# A Nanobody Against a Ribbon-Helix-Helix Protein, Mutant by Mutant

Target, ribbon-helix-helix domain-containing protein from Thermofilum sp.: MTRKKRFGVSLDKETFELLDGVAKGLGVDRSRLIALATREYLAGQLHFTRPHECEGVLILSYSSSDKSEVDELLESSGPLIVSRSHLHTKAGCCVEMLYVRGPSDSIWNLHASANKVCKECRYVPVCL
Binder, starting nanobody: QVQLQESGGGLVQPGGSLRLSCAASGDGFVILAMGWYRQSPGKQRELVATIAIDGDTYHVYSVKGRFTISRENAKNAWYLQMNSLKPEDTGVYYCHAKLLGFSQSWGQGTQVTVSS

The two are predicted to dock like this:
């Protein structure tokens, strides 16, 4: 037996047009796409609601003008960082690729701090 | 923006009890996990207990069975009931919220002192 809850949503025009266009292209309704996107978005964050030992890949993208601040953040998080690679894009952005290991709360703190200064920050847990 | 305010700290004798409270105020936020941390003199801030958005709780080993985290979702408030307090529990207790969007907020801290 399938149980569904109904509710209304309000989206900005650009987001709605993307949702609607993709739904039409895939032959699925907008509600199914919202459910899939919601599950995908929340799963990565709900991973951190229970303390555990964790490891994974953390990717940071940031402006070169912020490099000093990012370097300080990463130095202060040294015990978490197993390996670190620094790259530049052709457009001149800095990219940090980190393998991290430690308490999940510590990884959350690093991610949250990086969000304040980076253009983009993404964490992928591995070997859960 | 979210602001967290703790209350309920104080001086208590060993074996006594305290109840800490934290209230979240503001708008435009979603709390994924609520928590309490503590910092003893000369030590780093450490986790004490958490309660997830689905109600699941976690307590570190040193406080398990003595401390209980709880929440009131309607008030955006959470609590730490601290029983059988020991001198080792002395420190500044901070409430903490993990927020949707990989962000967080901290309270200002409340002093708990356990001494004869």

The nanobody faced helical residues running from Tyr41 to Thr49 and from Asp105 to Lys116 of the target, plus the loop residues Arg50 and Pro51. The surface was mixed: Phe48 and Trp108 offered greasy, aromatic area, Arg50 and Asp105 carried opposite charges, and Gln45, Asn109 and Asn115 could hydrogen-bond.

Structures and outcomes alike came from a prediction model, not from measurement, and may not reflect real binding. Residues are numbered sequentially along each chain, not by an antibody scheme. Each mutant was compared with the running best, which at first was the starting nanobody.

## 1. Y58H

Tyr58, in the binder's CDR2, packed against target Pro51. The change put histidine there. With Y58H made, the binder was predicted to bind the target worse. The model could not place His58 with confidence. Histidine's smaller, more polar ring probably covered the proline less well. Tyr58 stayed.

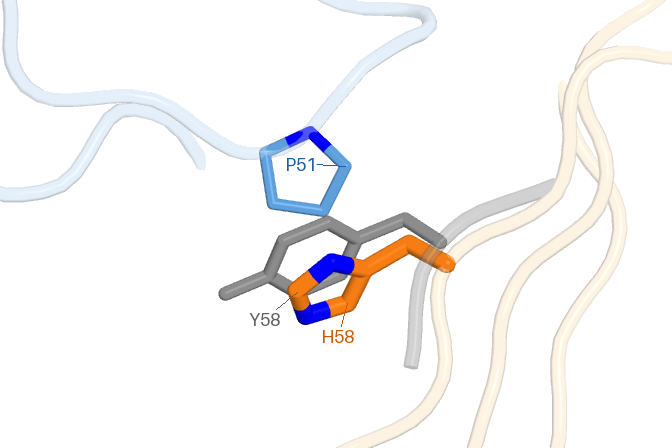
Y58H in close-up, with the old side chain gray, the new one orange and target Pro51 blue. Dashes in these pictures mark polar contacts in a single prediction; the text counts only contacts that most of the models share.

## 2. F102L and S103T

Phe102, in CDR3, packed on target Gln45, Phe48, Trp108 and His111, while its backbone hydrogen-bonded to Gln45 and Asn115. Neighboring Ser103 only grazed Trp108 and Ala112. Relative to the running best, predicted binding deteriorated. Neither new side chain had a reliable position. Leucine's lack of an aromatic ring may have mattered, though S103T was not tested apart. The running best was unchanged.

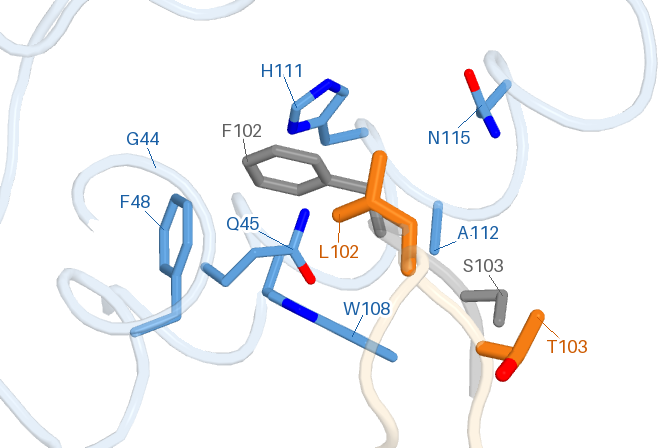
F102L and S103T beside target Gln45, Phe48, Trp108, His111 and Asn115.

## 3. L100T and G101W

Both changes fell in CDR3. Leu100 packed on target Tyr41, and Gly101 made backbone hydrogen bonds to Gln45 and Asn115. As a variant of the running best, this mutant was predicted to be a far weaker binder. The new contacts were too uncertain to read. Tryptophan is far bulkier than glycine and may not have fitted, but the two effects cannot be separated. Both changes were dropped.

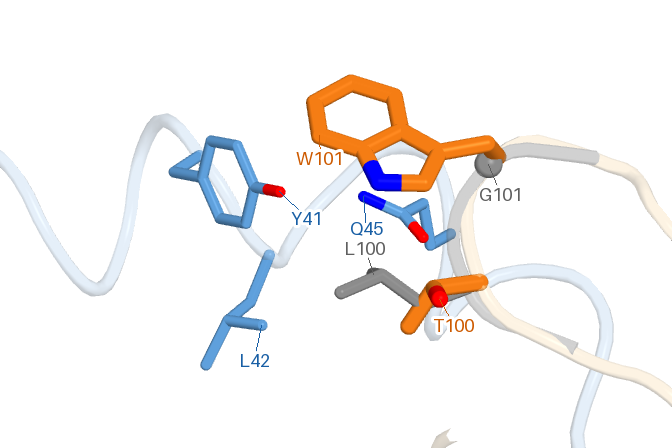
L100T and G101W near target Tyr41, Leu42 and Gln45.

## 4. L32I and Y58R

Leu32, in CDR1, packed on target Gln45; Tyr58 packed on Pro51. The likely effect of the pair was that binding got much weaker, according to the model. Neither replacement settled into a trustworthy pose. Arginine gave up the aromatic ring beside Pro51, a plausible cost, while the share owed to L32I is unknown. The running best kept Leu32 and Tyr58.

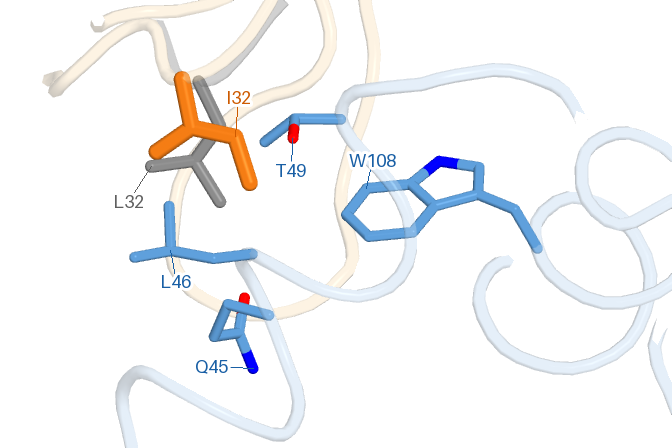
L32I near target Gln45, Leu46, Thr49 and Trp108.

## 5. D56Q

Asp56, in CDR2, packed on target Arg50 and formed a salt bridge with it. Computed binding was evaluated for D56Q, which neither helped nor hurt it appreciably. Gln56 still packed on Arg50 but lost the salt bridge. That charge pair perhaps contributed little, since Asp54 also bridged to Arg50. Asp56 was retained.

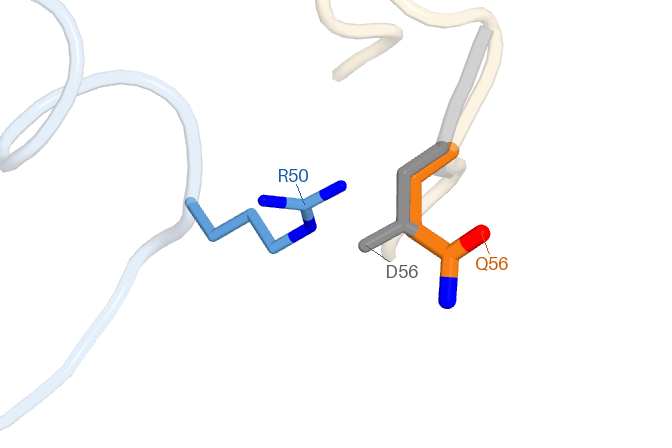
D56Q facing target Arg50.

## 6. G101R and F102G

Gly101 supplied backbone hydrogen bonds to target Gln45 and Asn115. Phe102 made the same kind of bonds and also packed on Gln45, Phe48, Trp108 and His111. With both changes made, the binder was predicted to bind the target far worse. The altered segment had no dependable pose. Glycine has no side chain to replace the lost ring, a likely part of the damage, with G101R a possible contributor. The mutant was set aside.

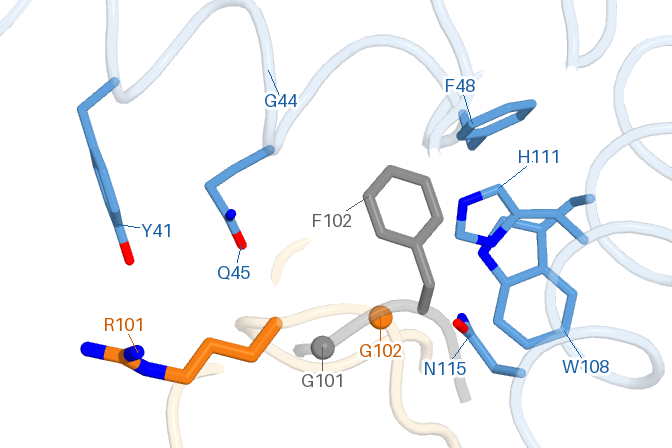
G101R and F102G near target Tyr41, Gln45, Phe48, Trp108, His111 and Asn115.

## 7. A52Y and K98F

Ala52, in CDR2, packed on target Thr49. Lys98, in CDR3, packed on Trp108, formed a salt bridge with Asp105 and hydrogen-bonded to the backbone of Phe48. Relative to the running best, predicted binding deteriorated severely. Confident new contacts were absent. Tyrosine may have been too large for alanine's place, and phenylalanine could not keep the charge pair; the result does not say which mattered. Neither change was kept.

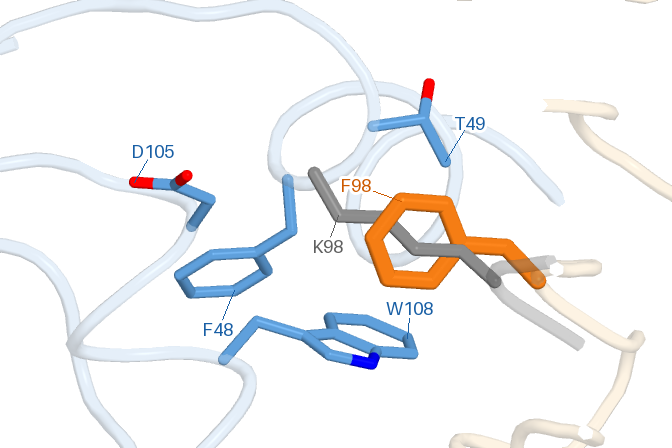
K98F near target Phe48, Thr49, Asp105 and Trp108.

## 8. Q104H

Gln104, near the end of CDR3, hydrogen-bonded to target Asn109 and packed on Ala112. As a variant of the running best, Q104H was predicted to be a weaker binder. His104 could not be positioned reliably. Its rigid ring may have suited this spot less than glutamine's flexible chain, but the contacts do not settle it. Gln104 remained.

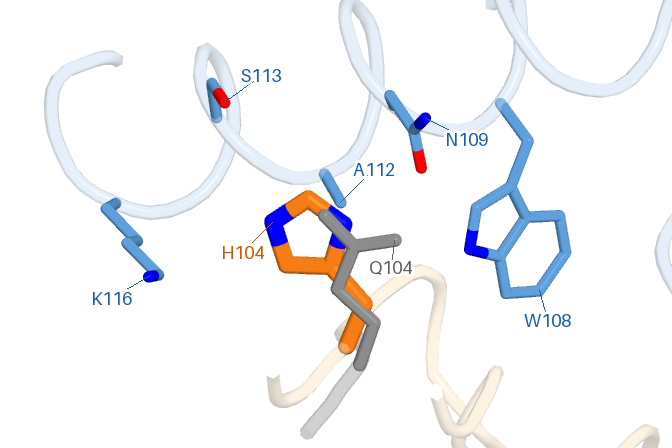
Q104H near target Trp108, Asn109, Ala112, Ser113 and Lys116.

## 9. D54W and F102S

Asp54, in CDR2, formed a salt bridge with target Arg50. Phe102 was the CDR3 aromatic packed on Gln45, Phe48, Trp108 and His111. The likely effect of the two changes, as modelled, was that binding got much weaker. Both new side chains were poorly defined. Serine is too small and polar to replace the aromatic packing, which could explain much of the loss, though D54W may have added to it. The running best stood.

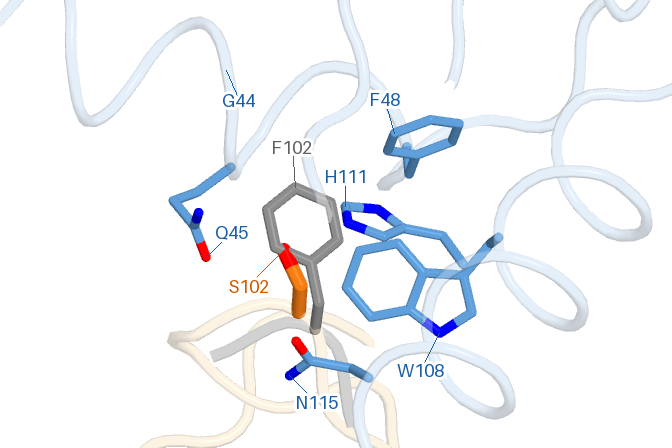
F102S near target Gln45, Phe48, Trp108, His111 and Asn115.

## 10. K98L and L100R

Lys98 held target Asp105 by charge, packed on Trp108 and hydrogen-bonded to the backbone of Phe48. Leu100 packed on Tyr41. Modelled binding was evaluated for the pair, which hurt it badly. No new contact was clear. L100R placed a charge where a greasy side chain had been, and K98L removed one that faced Asp105; either could have been costly. Both were rejected.

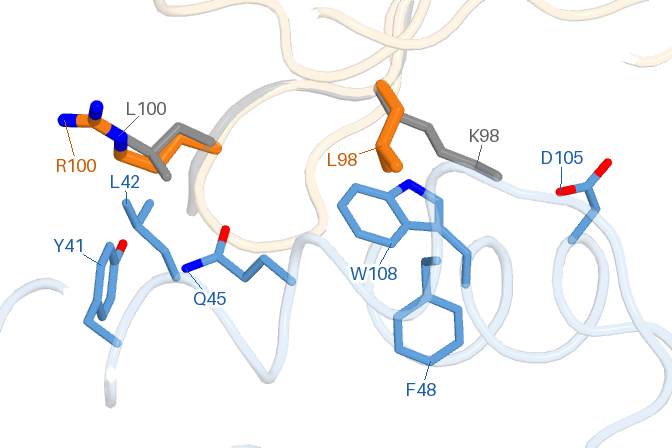
K98L and L100R laid onto the earlier design's pose, near target Tyr41, Phe48, Asp105 and Trp108.

## 11. Y58W

Tyr58 still packed on target Pro51, and this change exchanged it for a larger aromatic. With Y58W made, the binder was predicted to bind the target better. Trp58 kept the packing on Pro51, and the binder's framework residue Leu47 now also packed on Asp105. A broader aromatic surface against proline is the likely benefit. Y58W was carried forward into a new running best.

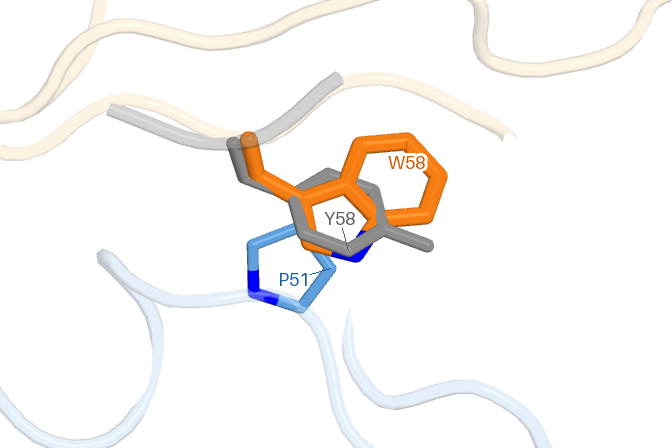
Y58W against target Pro51.

## 12. D56Q

The earlier change was repeated, now beside Trp58. Asp56 again packed on target Arg50 and formed a salt bridge with it. Relative to the running best, predicted binding persisted about unchanged. Gln56 packed on Arg50 and this time hydrogen-bonded to it. That polar contact may have made up for the lost charge pair. The running best kept Asp56.

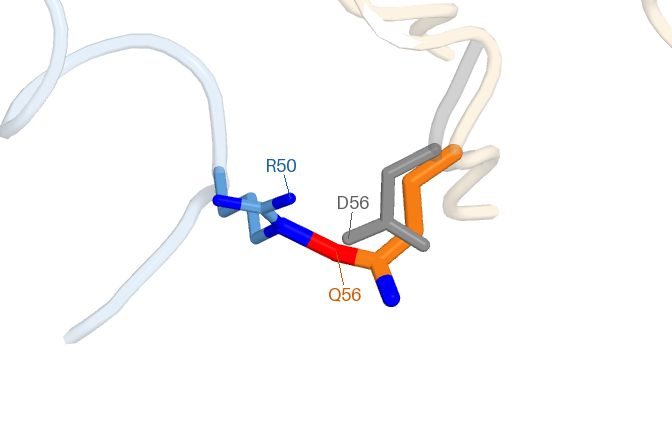
D56Q facing target Arg50, with Trp58 already in the binder.

## 13. A52Y and F102G

Ala52 packed on target Thr49. Phe102 contributed its ring to Gln45, Phe48, Trp108 and His111, and its backbone to Gln45 and Asn115. As a variant of the running best, the mutant was predicted to be a far weaker binder. The model offered no firm placement for either residue. Loss of the aromatic side chain probably contributed, with the effect of A52Y unresolved. Neither change was adopted.

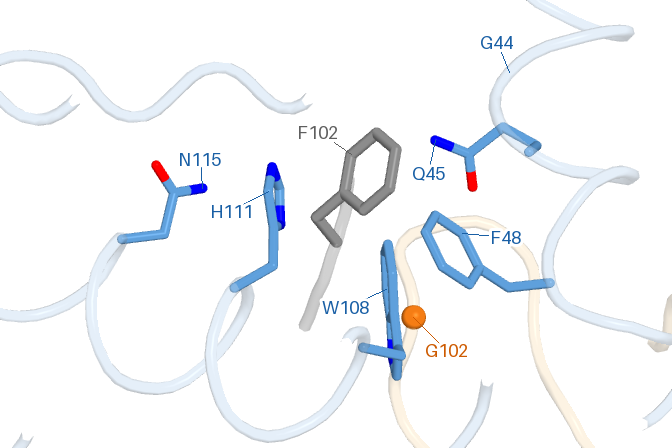
F102G near target Gln45, Phe48, Trp108, His111 and Asn115.

## 14. D56Q and K98M

Asp56 packed on and bridged to target Arg50. Lys98 packed on Phe48 and Trp108 and formed a salt bridge with Asp105. The likely effect of the pair was that binding got stronger, by the model's estimate. Gln56 packed on and hydrogen-bonded to Arg50. Met98 gave up the salt bridge but packed on Phe48, Thr49 and Trp108, while Ala52 lost its packing on Thr49. Because D56Q alone had been about neutral in this same background, the gain points toward K98M, whose uncharged, flexible side chain suits a greasy patch. Both changes entered the running best.

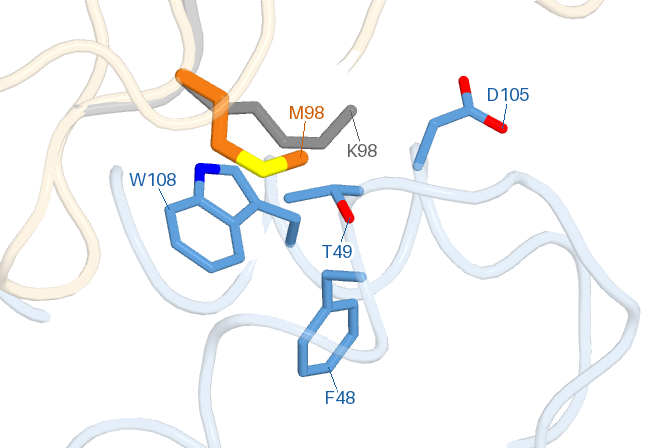
K98M near target Phe48, Thr49, Asp105 and Trp108.

## 15. D54K

Asp54 formed a salt bridge with target Arg50. The change reversed its charge. Computed binding was evaluated for D54K, which made little difference either way. Lys54 had no lasting contact with the target, and Gln56 lost its hydrogen bond to Arg50. Two like charges would be expected to repel, so the contacts do not explain why the loss cost so little. Asp54 stayed.

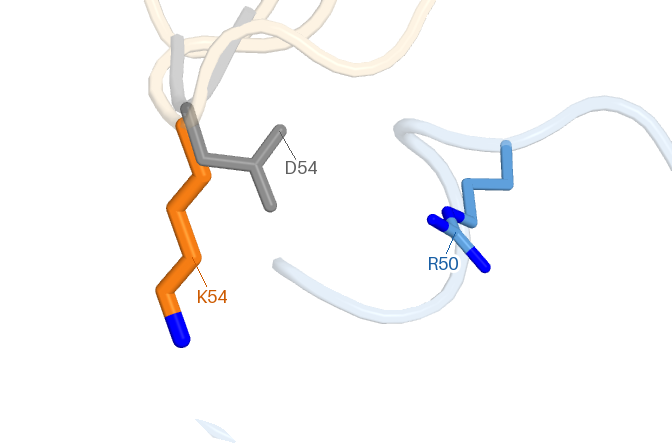
D54K near target Arg50.

## 16. D54T and L100R

Asp54 bridged to target Arg50, and Leu100 packed on Tyr41. With both changes made, the binder was predicted to bind the target far worse. Neither side chain could be located with assurance. Since D54K had cost little, suspicion falls on L100R, which put a charge in place of a greasy contact, but it was never tested alone. The running best was untouched.

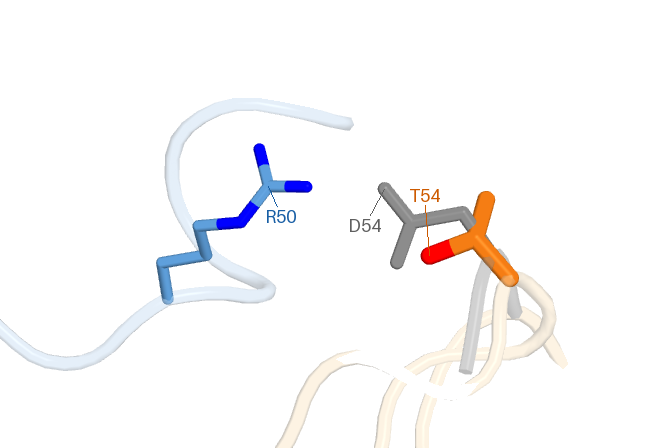
D54T laid onto the earlier design's pose, near target Arg50.

## 17. G101N and F102Y

Gly101 and Phe102 both made backbone hydrogen bonds to target Gln45 and Asn115, and Phe102 packed on Gln45, Phe48, Trp108 and His111. Relative to the running best, predicted binding deteriorated. Asn101 gained a hydrogen bond to Tyr41 but kept only the backbone bond to Gln45. Tyr102 preserved the packing but kept only the backbone bond to Asn115. Leu100 lost its packing on Tyr41. These losses probably outweighed the one new bond. The pair was discarded.

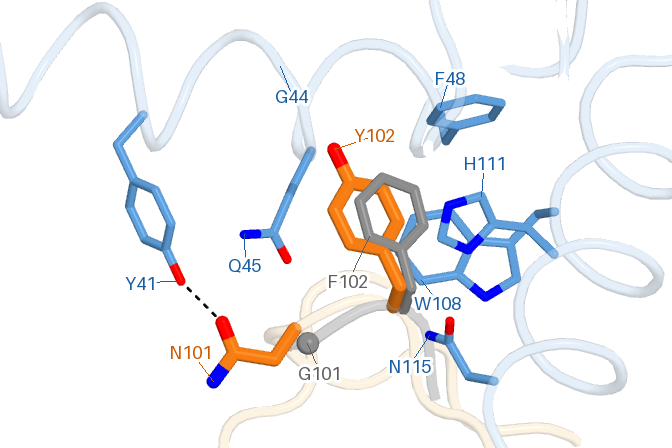
G101N and F102Y near target Tyr41, Gln45, Phe48, Trp108, His111 and Asn115.

## 18. F102Y and Q104A

Phe102 had the contacts just described, and Gln104 packed on target Asn109 and Ala112. As a variant of the running best, this mutant was predicted to be a stronger binder. Tyr102 kept both backbone bonds and its packing on Gln45, Trp108 and His111, but not on Phe48. Ala104 made only glancing contact. Binder residues Tyr37 and His96 gained hydrogen bonds to Asn109, and His96 also packed on it, while Gly101 lost its backbone bond to Asn115. The smaller alanine may have left room for the new Asn109 contacts, though neither change was isolated. Both were carried forward.

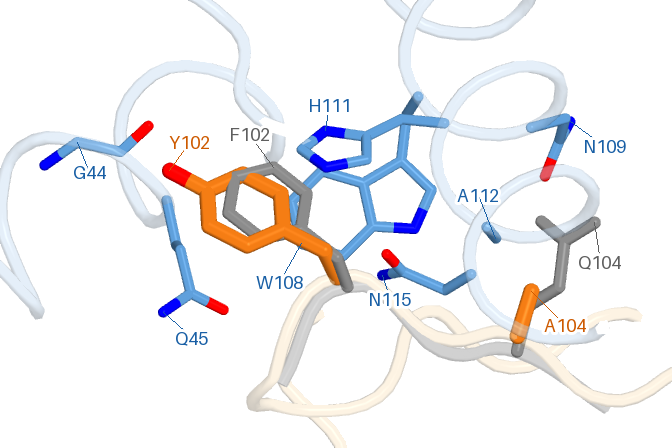
F102Y and Q104A near target Gln45, Trp108, Asn109, His111, Ala112 and Asn115.

## The final design

The last running best was the overall best. It carried D56Q, Y58W, K98M, F102Y and Q104A, and was predicted to bind far better than the starting nanobody.

Final binder: QVQLQESGGGLVQPGGSLRLSCAASGDGFVILAMGWYRQSPGKQRELVATIAIDGQTWHVYSVKGRFTISRENAKNAWYLQMNSLKPEDTGVYYCHAMLLGYSASWGQGTQVTVSS

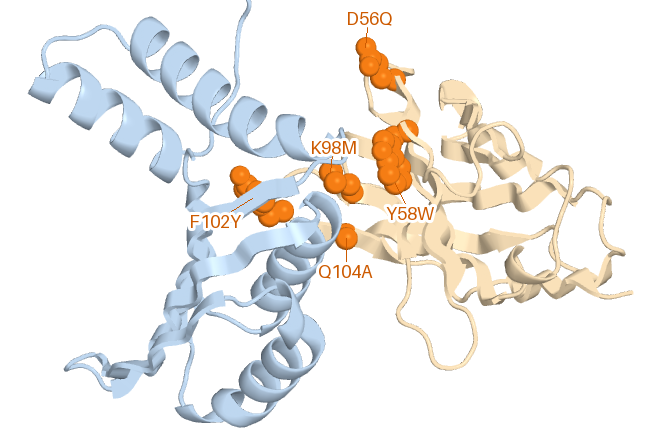
The whole final complex, target pale blue and binder pale orange, with side chains that differ from the start shown as orange spheres.

## What this target wants from a binder

The predictions favor a broad aromatic at position 58 against target Pro51: tryptophan outdid tyrosine, while histidine, and arginine in a pair, did worse. They also favor an aromatic at 102, over Gln45, Trp108 and His111. Leucine, serine and glycine there all came with losses, and tyrosine's fate depended on its partner.

At 98, methionine suited Phe48 and Trp108. Phenylalanine and leucine failed there, but only alongside other changes, so greasiness alone is no guarantee. Leucine at 100 and glycine at 101 look worth keeping, since every mutant that replaced either was worse, though always in company. Small alanine at 52 likewise seems safer than tyrosine.

Facing Arg50, positions 54 and 56 appear forgiving: glutamine at 56 matched aspartate, and even lysine at 54 cost little. Near Asn109, histidine at 104 is best avoided, while alanine worked together with Tyr102 and new polar contacts from Tyr37 and His96.